# Fitting a helical minibinder to a DUF2947 protein

A leucine on a surface loop is the landmark of this binding site. The starting binder, a 78-residue miniprotein, closed around it with its first and third helices. That leucine belongs to the target, a DUF2947 domain-containing protein from Weeksellaceae.

Target sequence, possibly one domain of the protein: MSNTIIKKTFYSEYFDEKIENIYLLDEDEASKLWSDKIDKSSNNFYKINDDNPIIYNSKNIGDWRNYYDSNNILGLQKFLKSILNWEKEELVFFCINKNTIITTLYHVFLENIFNFLELYDDCPILISHEKLECIYFTPLGNTFYSSYKI

Starting binder: MSVKELLEKQKKAYKIAKSLKKSIRKNFPYESFIKYKKEIFLAAFLYLKENYKEFSDEEIRKMIHFVFQSIRKDYRQQ

Folding the sequences together gives this model.
């Protein structure tokens, strides 16, 4: 997997000057990951078919935007930890769309969650390398959880 | 409300928000957008409330916050 340190990309302004452990996937690798883990026939969240378990297994688990708008990072971290039992070193992918996927460790994502959510343009989907479940963040401030374990 | 109905509402909100973003960017260079941010917010709120009655006041505010976040993101990348 060919990765570029986020600070060496045009996303550098979104992250702290000293961040070294957040990576942008190469577009070909991002496209493959999206096709393999998210949806074979779409290029963004809004085009994912209703027959995809990411959509039909979703549960609205709460509001993310109120934490973000009130600068309550600890509250948002606690909220996500109450839903996800991921290990702190779990490899995660923040999937903005088919061509734009950022990877890091779960604890690094949580520590910088507002920086990730600043990149909000579509409905980003957070997935794990190992777990068959995801969280996604919608424009109206809903946080959805889906489990697609067979 | 079902998850399917809620996601269709999100999709509609997203389309409306993109249209609103385009209008604000057309009429307000970034300096003016920042200077008149509160006035633009109020005007957008009243417009959306009048034209899209299926959205609550809270949902309308969140749509405008999404639009404003998206506008700031665009200028940050320039």
């Amino acid at each position: 997997m060919s990765n570029t340190i986020i600070k060496k990309t045009f996303y550098s302004e979104y992250f702290d000057e000293k961040i070294e452990n957040i990576y942008l996937l190469d577009e070909d690798e991002a496209s493959k990951l999206w096709s393999d883990k998210i949806d074979k026939s779409s290029n963004n969240f809004y085009k994912i078919n209703d027959d995809n378990p990411i959509i039909y297994n979703s549960k609205n688990i709460g509001d993310w935007r109120n934490y973000y708008d009130s600068n309550n990072i600890l509250g948002l971290q606690k909220f996500l930890k109450s839903i996800l039992n991921w290990e702190k070193e779990e490899l995660v992918f923040f999937c903005i769309n088919k061509n734009t996927i950022i990877t890091t460790l779960y604890h690094v994502f949580l520590e910088n969650i507002f920086n990730f959510l600043e990149l909000y343009d579509d409905c980003p989907i957070l997935i794990s390398h190992e777990k068959l479940e995801c969280i996604y963040f919608t424009p109206l401030g809903n946080t959805f959880y889906s489990s697609y374990k067979i | 409300m079902s998850v399917k109905e809620l996601l269709e509402k999100q999709k509609k909100a997203y389309k409306i928000a993109k249209s609103l973003k385009k209008s604000i960017r057309k009429n307000f260079p970034y300096e003016s957008f920042i200077k008149y941010k509160k006035e633009i917010f109020l005007a957008a709120f009243l417009y959306l409330k009048e034209n899209y009655k299926e959205f609550s006041d809270e949902e309308i505010r969140k749509m405008i916050h999404f639009v404003f976040q998206s506008i700031r993101k665009d200028y940050r990348q320039q």

The leucine is the target's Leu140. To one side of it, the binder's first helix lay across the target's Tyr46 and Phe144. To the other, the third helix ran past charged target residues, including Asp63, Arg65 and Asp121.

Every structure and binding outcome here came from a prediction model, and nothing was measured in the lab. A script chose the mutations, and each candidate was built on and compared with the working design, the best one up to that point.

## K62R

The binder's Lys62, on the third helix, formed a salt bridge with the target's Asp63 and rested against Arg65 and Leu140. With arginine in its place, the predicted effect was large and positive, and this became the working design.

Arg62 kept the bridge, added one to the target's Asp69, and hydrogen bonded to Asn66 and the backbone of Leu140. Arginine's broad guanidinium group can serve several partners at once, which probably outweighed having the target's Arg65 nearby.

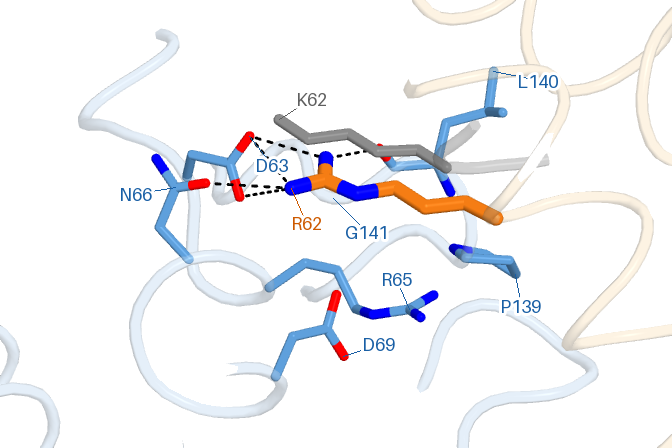
K62R near the target's Asp63, Arg65, Asn66, Asp69 and Leu140, with the old side chain gray, the new one orange and target residues blue. Each close-up shows one of several predicted models, with close polar atoms joined by dashes; the text goes by what most predictions agree on, which may be fewer bonds.

## H65D/R76L

The binder's His65 had hydrogen bonded to the target's Arg65, while its Arg76 made a salt bridge with the target's Glu13. The double mutant came out ahead in the prediction, and both mutations were carried forward.

Asp65 turned the hydrogen bond into a salt bridge. Leu76 still leaned on Glu13, whose charge was now met by the binder's Arg72. Better charge pairing may explain the gain, though neither mutation was tried alone.

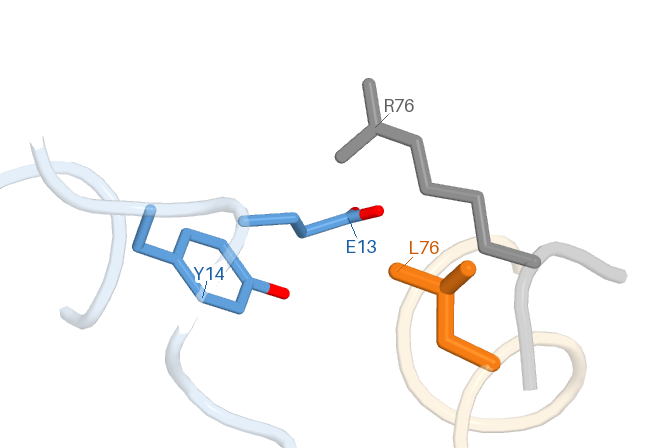
R76L beside the target's Glu13 and Tyr14.

## L7Y

Leu7, on the binder's first helix, sat against the target's Phe45 and Phe144. Tyrosine there fell far behind in the prediction.

The ring retained Phe45, reached Asp50 and Ile55, and hydrogen bonded to the backbone of Ile48, but it lost Phe144. The binder's Val3, Leu6 and Gln10 also gave up contacts, suggesting that the bulky ring disturbed the helix's seating.

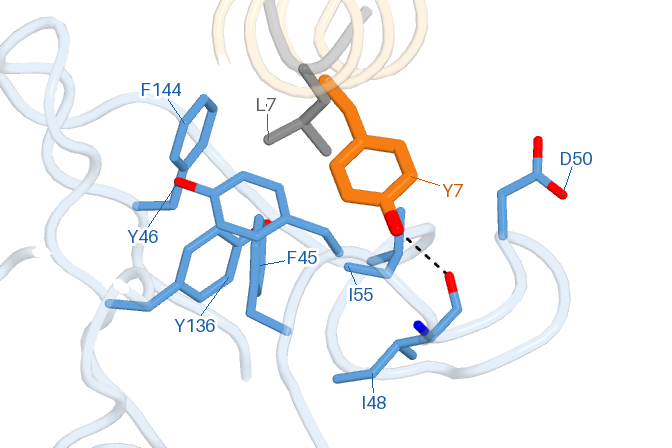
L7Y among the target's Phe45, Ile48, Asp50, Ile55 and Phe144.

## L7M/K11R

This candidate changed the same Leu7 along with the binder's Lys11, which only grazed the target's Tyr46 and Ile48. The predicted effect was negative.

Met7 held both phenylalanines and added the target's Tyr136, while Arg11 bonded to Asp50 and the backbone of Ile48. However, the binder's Gln10 slipped away from the target's Cys123 and Pro139. The new contacts may have cost existing ones, but neither mutation can be singled out.

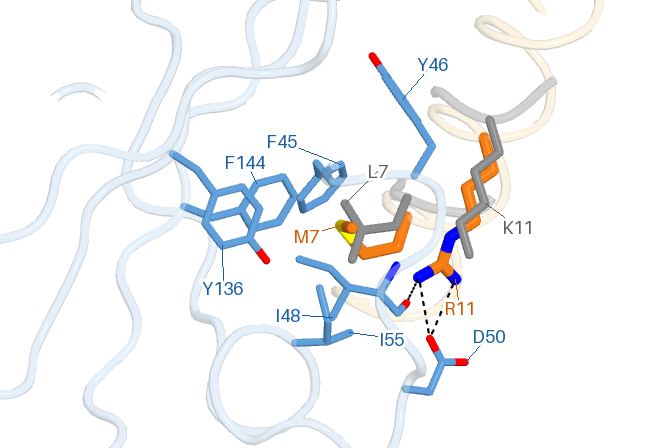
L7M/K11R near the target's Phe45, Ile48, Asp50, Tyr136 and Phe144.

## D65N

The binder's Asp65, paired with the target's Arg65, was exchanged for its neutral counterpart. Asparagine came out behind in the prediction.

It merely brushed the target's Arg65 and Tyr120. Since the two side chains are nearly the same shape, the missing charge is the likely cause.

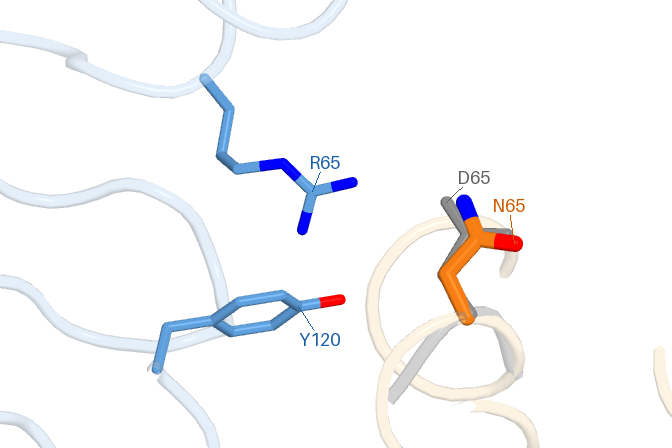
D65N facing the target's Arg65 and Tyr120.

## L7F

Phenylalanine replaced the binder's Leu7 at its seat against the target's Phe45 and Phe144. The predicted effect was strongly negative.

Like tyrosine, it touched Phe45 and Ile55, lost Phe144, and cost neighboring binder residues the same contacts. That points to the ring itself, more than tyrosine's hydroxyl, as the poor fit.

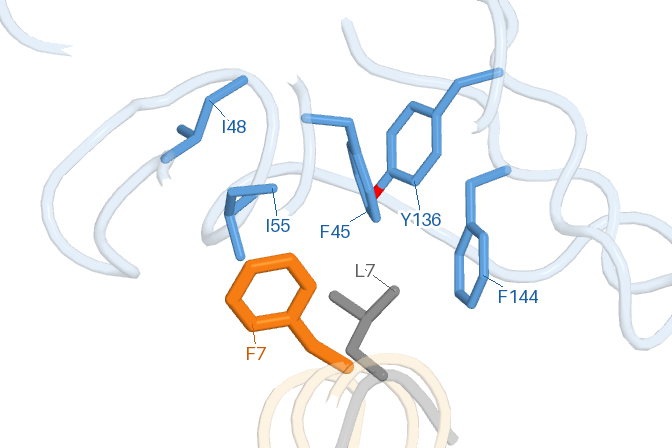
L7F among the target's Phe45, Ile55 and Phe144.

## Y14I/R62E

The binder's Tyr14 lay against the target's Tyr46, and its Arg62 was bonded to Asp63, Asn66 and the Leu140 backbone. Changing both put the candidate far behind in the prediction.

The model could not place the binder reliably, so there were no new contacts to read. Glutamate would plausibly be repelled by the target's Asp63 and Asp69, while the share owed to Y14I is unknown.

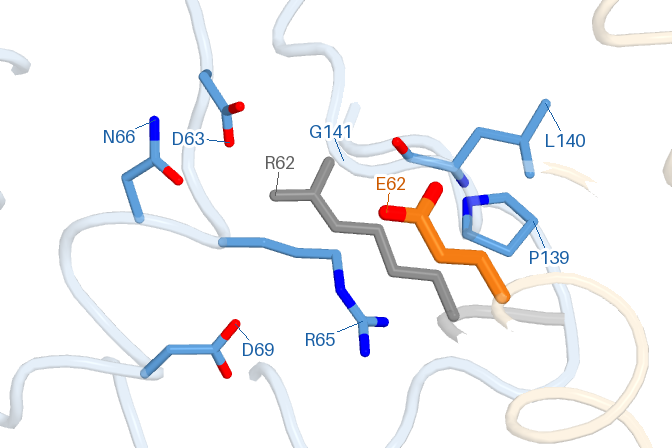
R62E near the target's Asp63, Arg65, Asn66 and Asp69.

## V3L

Val3, near the binder's N-terminus, nestled against the target's Ser58, Lys59 and Phe144. Lengthening it to leucine had a large negative effect in the prediction.

Leu3 lost Lys59, and farther along the helix Leu7 left the target's Phe45 and Gln10 left Tyr46. Accommodating leucine against Phe144 may have nudged the helix out of position.

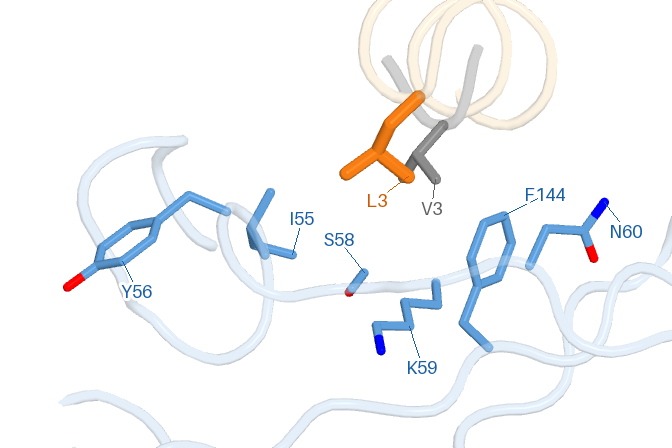
V3L beside the target's Ser58, Lys59 and Phe144.

## R61Y

The binder's Arg61 had no lasting contact with the target. A tyrosine in its place came out behind in the prediction.

Tyr61 made no stable contact either, and the small shifts elsewhere do not explain the loss.

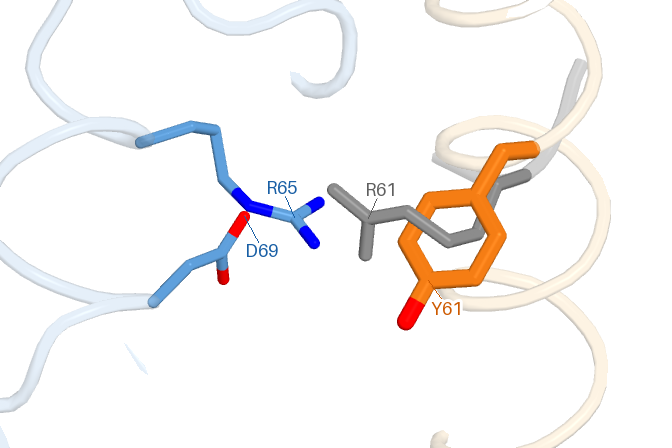
R61Y with the target's Arg65 and Asp69.

## R62D

Here aspartate alone replaced the binder's Arg62, the partner of the target's Asp63, Asn66 and Leu140. The predicted effect was severely negative.

As with Y14I/R62E, no dependable binding arrangement emerged. An acid at this position was enough by itself, probably because it removed arginine's bonds and set a negative charge near the target's aspartates.

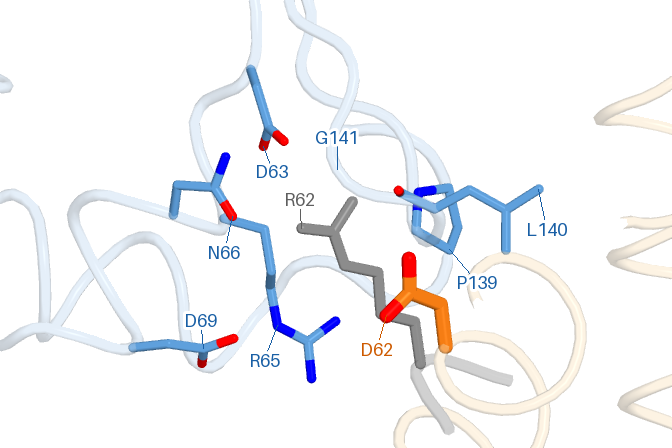
R62D near the target's Asp63, Asn66, Asp69 and Leu140.

## E58Q

The binder's Glu58 sat near a like charge, the target's Asp69. Swapping it for glutamine left the prediction essentially unchanged.

Gln58 lightly touched the target's Asn66, and the binder's Arg62 regained an intermittent bridge to Asp69. The repulsion had apparently cost little, and the working design kept its glutamate.

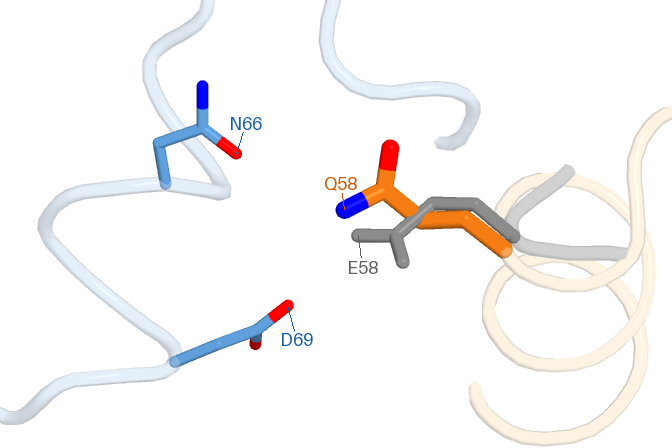
E58Q beside the target's Asn66 and Asp69.

## V3R/Q10E

This candidate altered Val3, against the target's Ser58, Lys59 and Phe144, together with Gln10. That binder glutamine hydrogen bonded to the target's Tyr46 and Leu140 backbone and touched Cys123, Thr138 and Pro139. The pair came out level in the prediction and was not adopted.

Arg3 left Phe144 to lie along the target's Tyr56 and Ser58, so it may have avoided leucine's problem by bending away. Glu10 kept the backbone bond and traded Tyr46 for hydrogen bonds to Thr138 and Asn142.

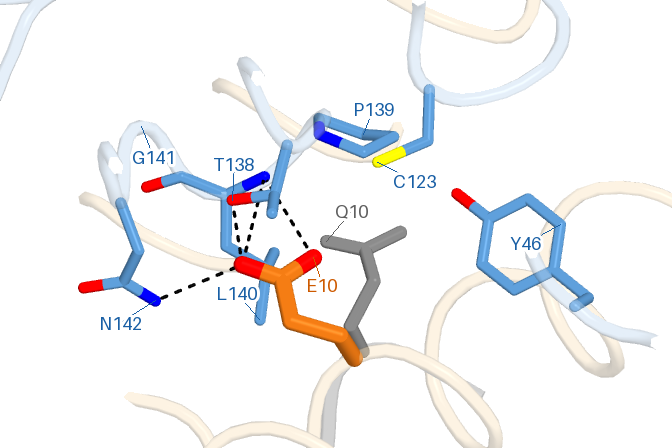
Q10E among the target's Tyr46, Thr138, Leu140 and Asn142.

## F66M

The binder's Phe66 covered the target's Tyr120, Asp121 and Pro139, and its backbone hydrogen bonded to Tyr120. For methionine the predicted effect was positive, making this the working design.

Met66 stayed on Asp121 and Pro139, while the bond to Tyr120 passed to the backbone of the binder's Asp65. A flexible side chain may have settled more easily here, though the contacts alone do not account for the gain.

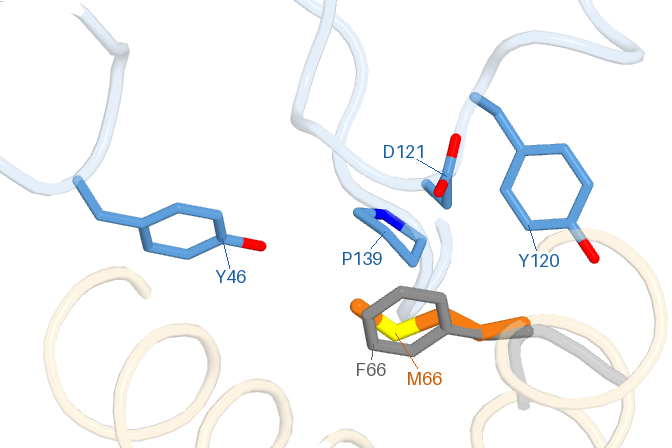
F66M against the target's Tyr120, Asp121 and Pro139.

## E31D

Glu31, on the binder's second helix, lay away from the target. Shortening it to aspartate made no real difference to the prediction.

Asp31 was equally remote and carried the same charge, which likely explains the tie. The mutation was not kept.

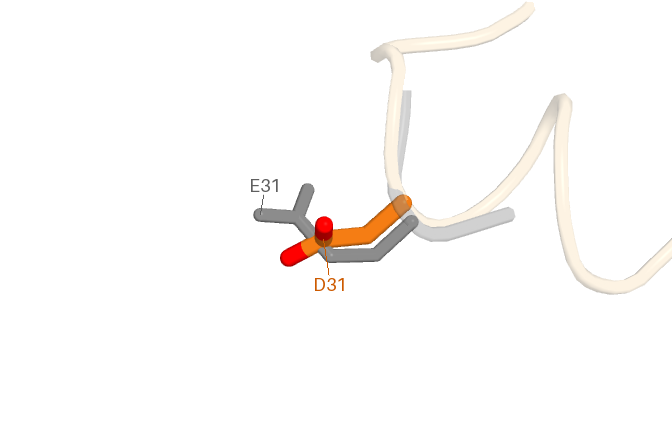
E31D, with no target residue close enough to draw.

## L42E

The binder's Leu42, also on the second helix, did not engage the target. With glutamate there, the predicted effect was neutral, and leucine stayed.

Glu42 found no target partner either. A hydrogen bond appeared between the binder's Ser70 and the target's Asp121, without evident benefit.

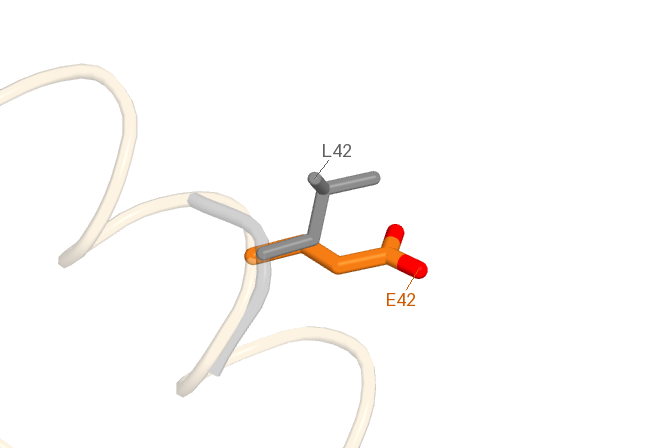
L42E, too far from the target for any of its residues to appear.

## Q10E/R61V

The binder's Gln10, bonded to the target's Tyr46 and Leu140, was mutated alongside Arg61, which had no regular partner. The candidate finished even with the working design in the prediction and was set aside.

Glu10 again held the Leu140 backbone and bonded to Thr138 and Asn142, suggesting an alternative polar network of similar value. Val61 made no lasting contact, and arginine did not appear essential there, at least alongside Glu10.

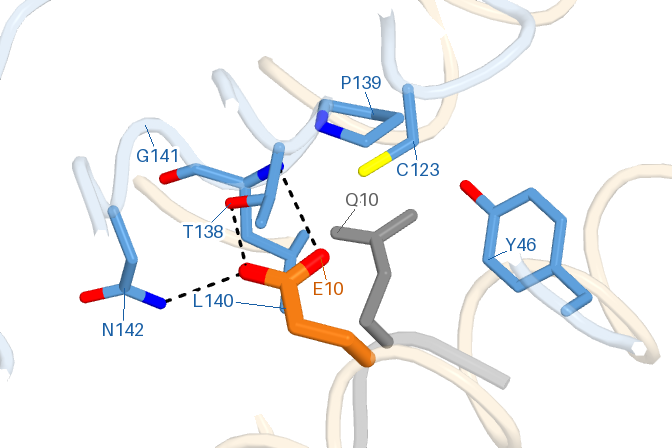
Q10E near the target's Tyr46, Thr138, Leu140 and Asn142.

## I16V

Ile16 belonged to the binder's first helix but was outside the interface. Trimming it to valine had no appreciable predicted effect.

Val16 also stayed clear of the target, so the missing carbon probably mattered little. Isoleucine was retained.

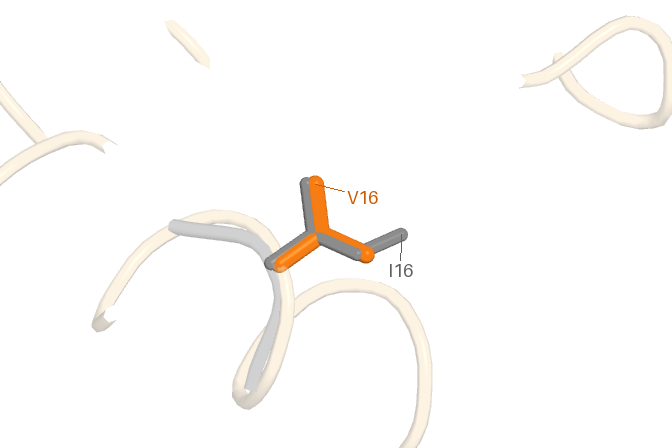
I16V, with no target residue in drawing range.

## Q69F/K73A

The binder's Gln69 rested on the target's Tyr120, and its Lys73 formed a salt bridge with Asp121. The double mutant came out neither ahead nor behind in the prediction, so the working design stood.

Phe69 spread across the target's Glu118 and Tyr120, while Ala73 only skimmed the target's Tyr14. The binder's Ser70 picked up a hydrogen bond to Asp121. These gains may have offset the lost bridge, or the bridge may have contributed little.

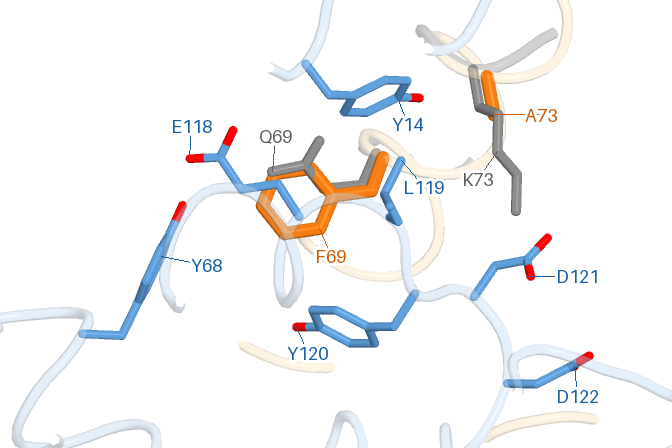
Q69F/K73A near the target's Tyr14, Glu118, Tyr120 and Asp121.

## M66W

The binder's Met66, lying on the target's Asp121 and Pro139, was enlarged to tryptophan. The prediction stayed about the same, and methionine was kept.

Trp66 restored phenylalanine's contacts, including the backbone bond to the target's Tyr120. Since this larger ring matched methionine, crowding is an unlikely reason for phenylalanine's weaker predicted showing.

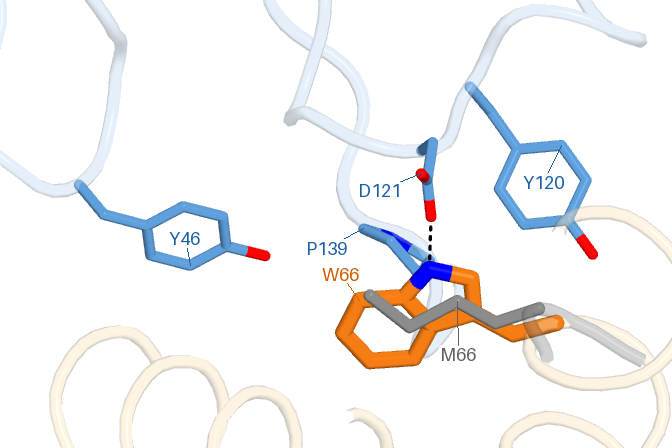
M66W against the target's Tyr120, Asp121 and Pro139.

## The final design

The best design overall was the F66M candidate, carrying K62R, H65D, F66M and R76L. It came out far ahead of the starting binder in the prediction, with a confidently modelled interface.

Final sequence: MSVKELLEKQKKAYKIAKSLKKSIRKNFPYESFIKYKKEIFLAAFLYLKENYKEFSDEEIRRMIDMVFQSIRKDYLQQ

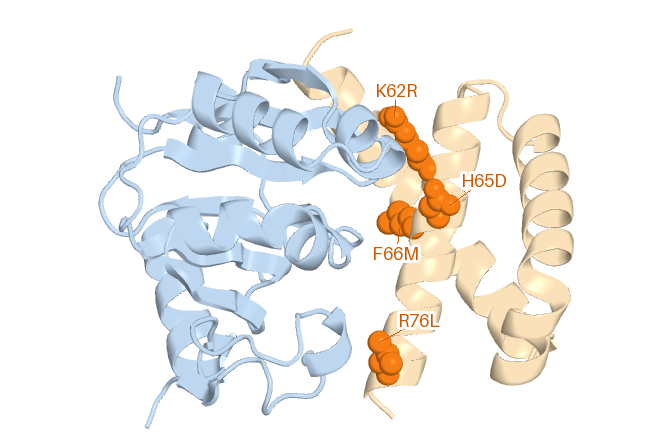
The final complex, with the target pale blue, the binder pale orange and the side chains that differ from the start as orange spheres.

## What this target wants

On the binder's third helix, the predictions favor complementary charges. Position 62 did best as arginine, bonding to the target's Asp63, Asn66 and Leu140 backbone, and acids there should be avoided. Position 65 preferred aspartate to asparagine opposite the target's Arg65. Over the target's Asp121 and Pro139, position 66 did better with methionine or tryptophan than phenylalanine. Leu76 suited the target's Glu13 and Tyr14, though its own contribution was never isolated.

On the first helix, the predictions favor modest aliphatic side chains against the target's Phe144: valine at position 3 and leucine at 7. Avoid leucine at 3 and aromatic rings at 7, all of which seemed to unsettle the helix. Position 10 suited a polar side chain reaching the Leu140 backbone, either glutamine or, in the pairings tried, glutamate.

Mutations away from the interface brought no predicted gain, and tyrosine at 61 did harm. Extra contacts were no guarantee either: the predictions favor those that leave the existing grip around the target's Leu140 and Phe144 intact.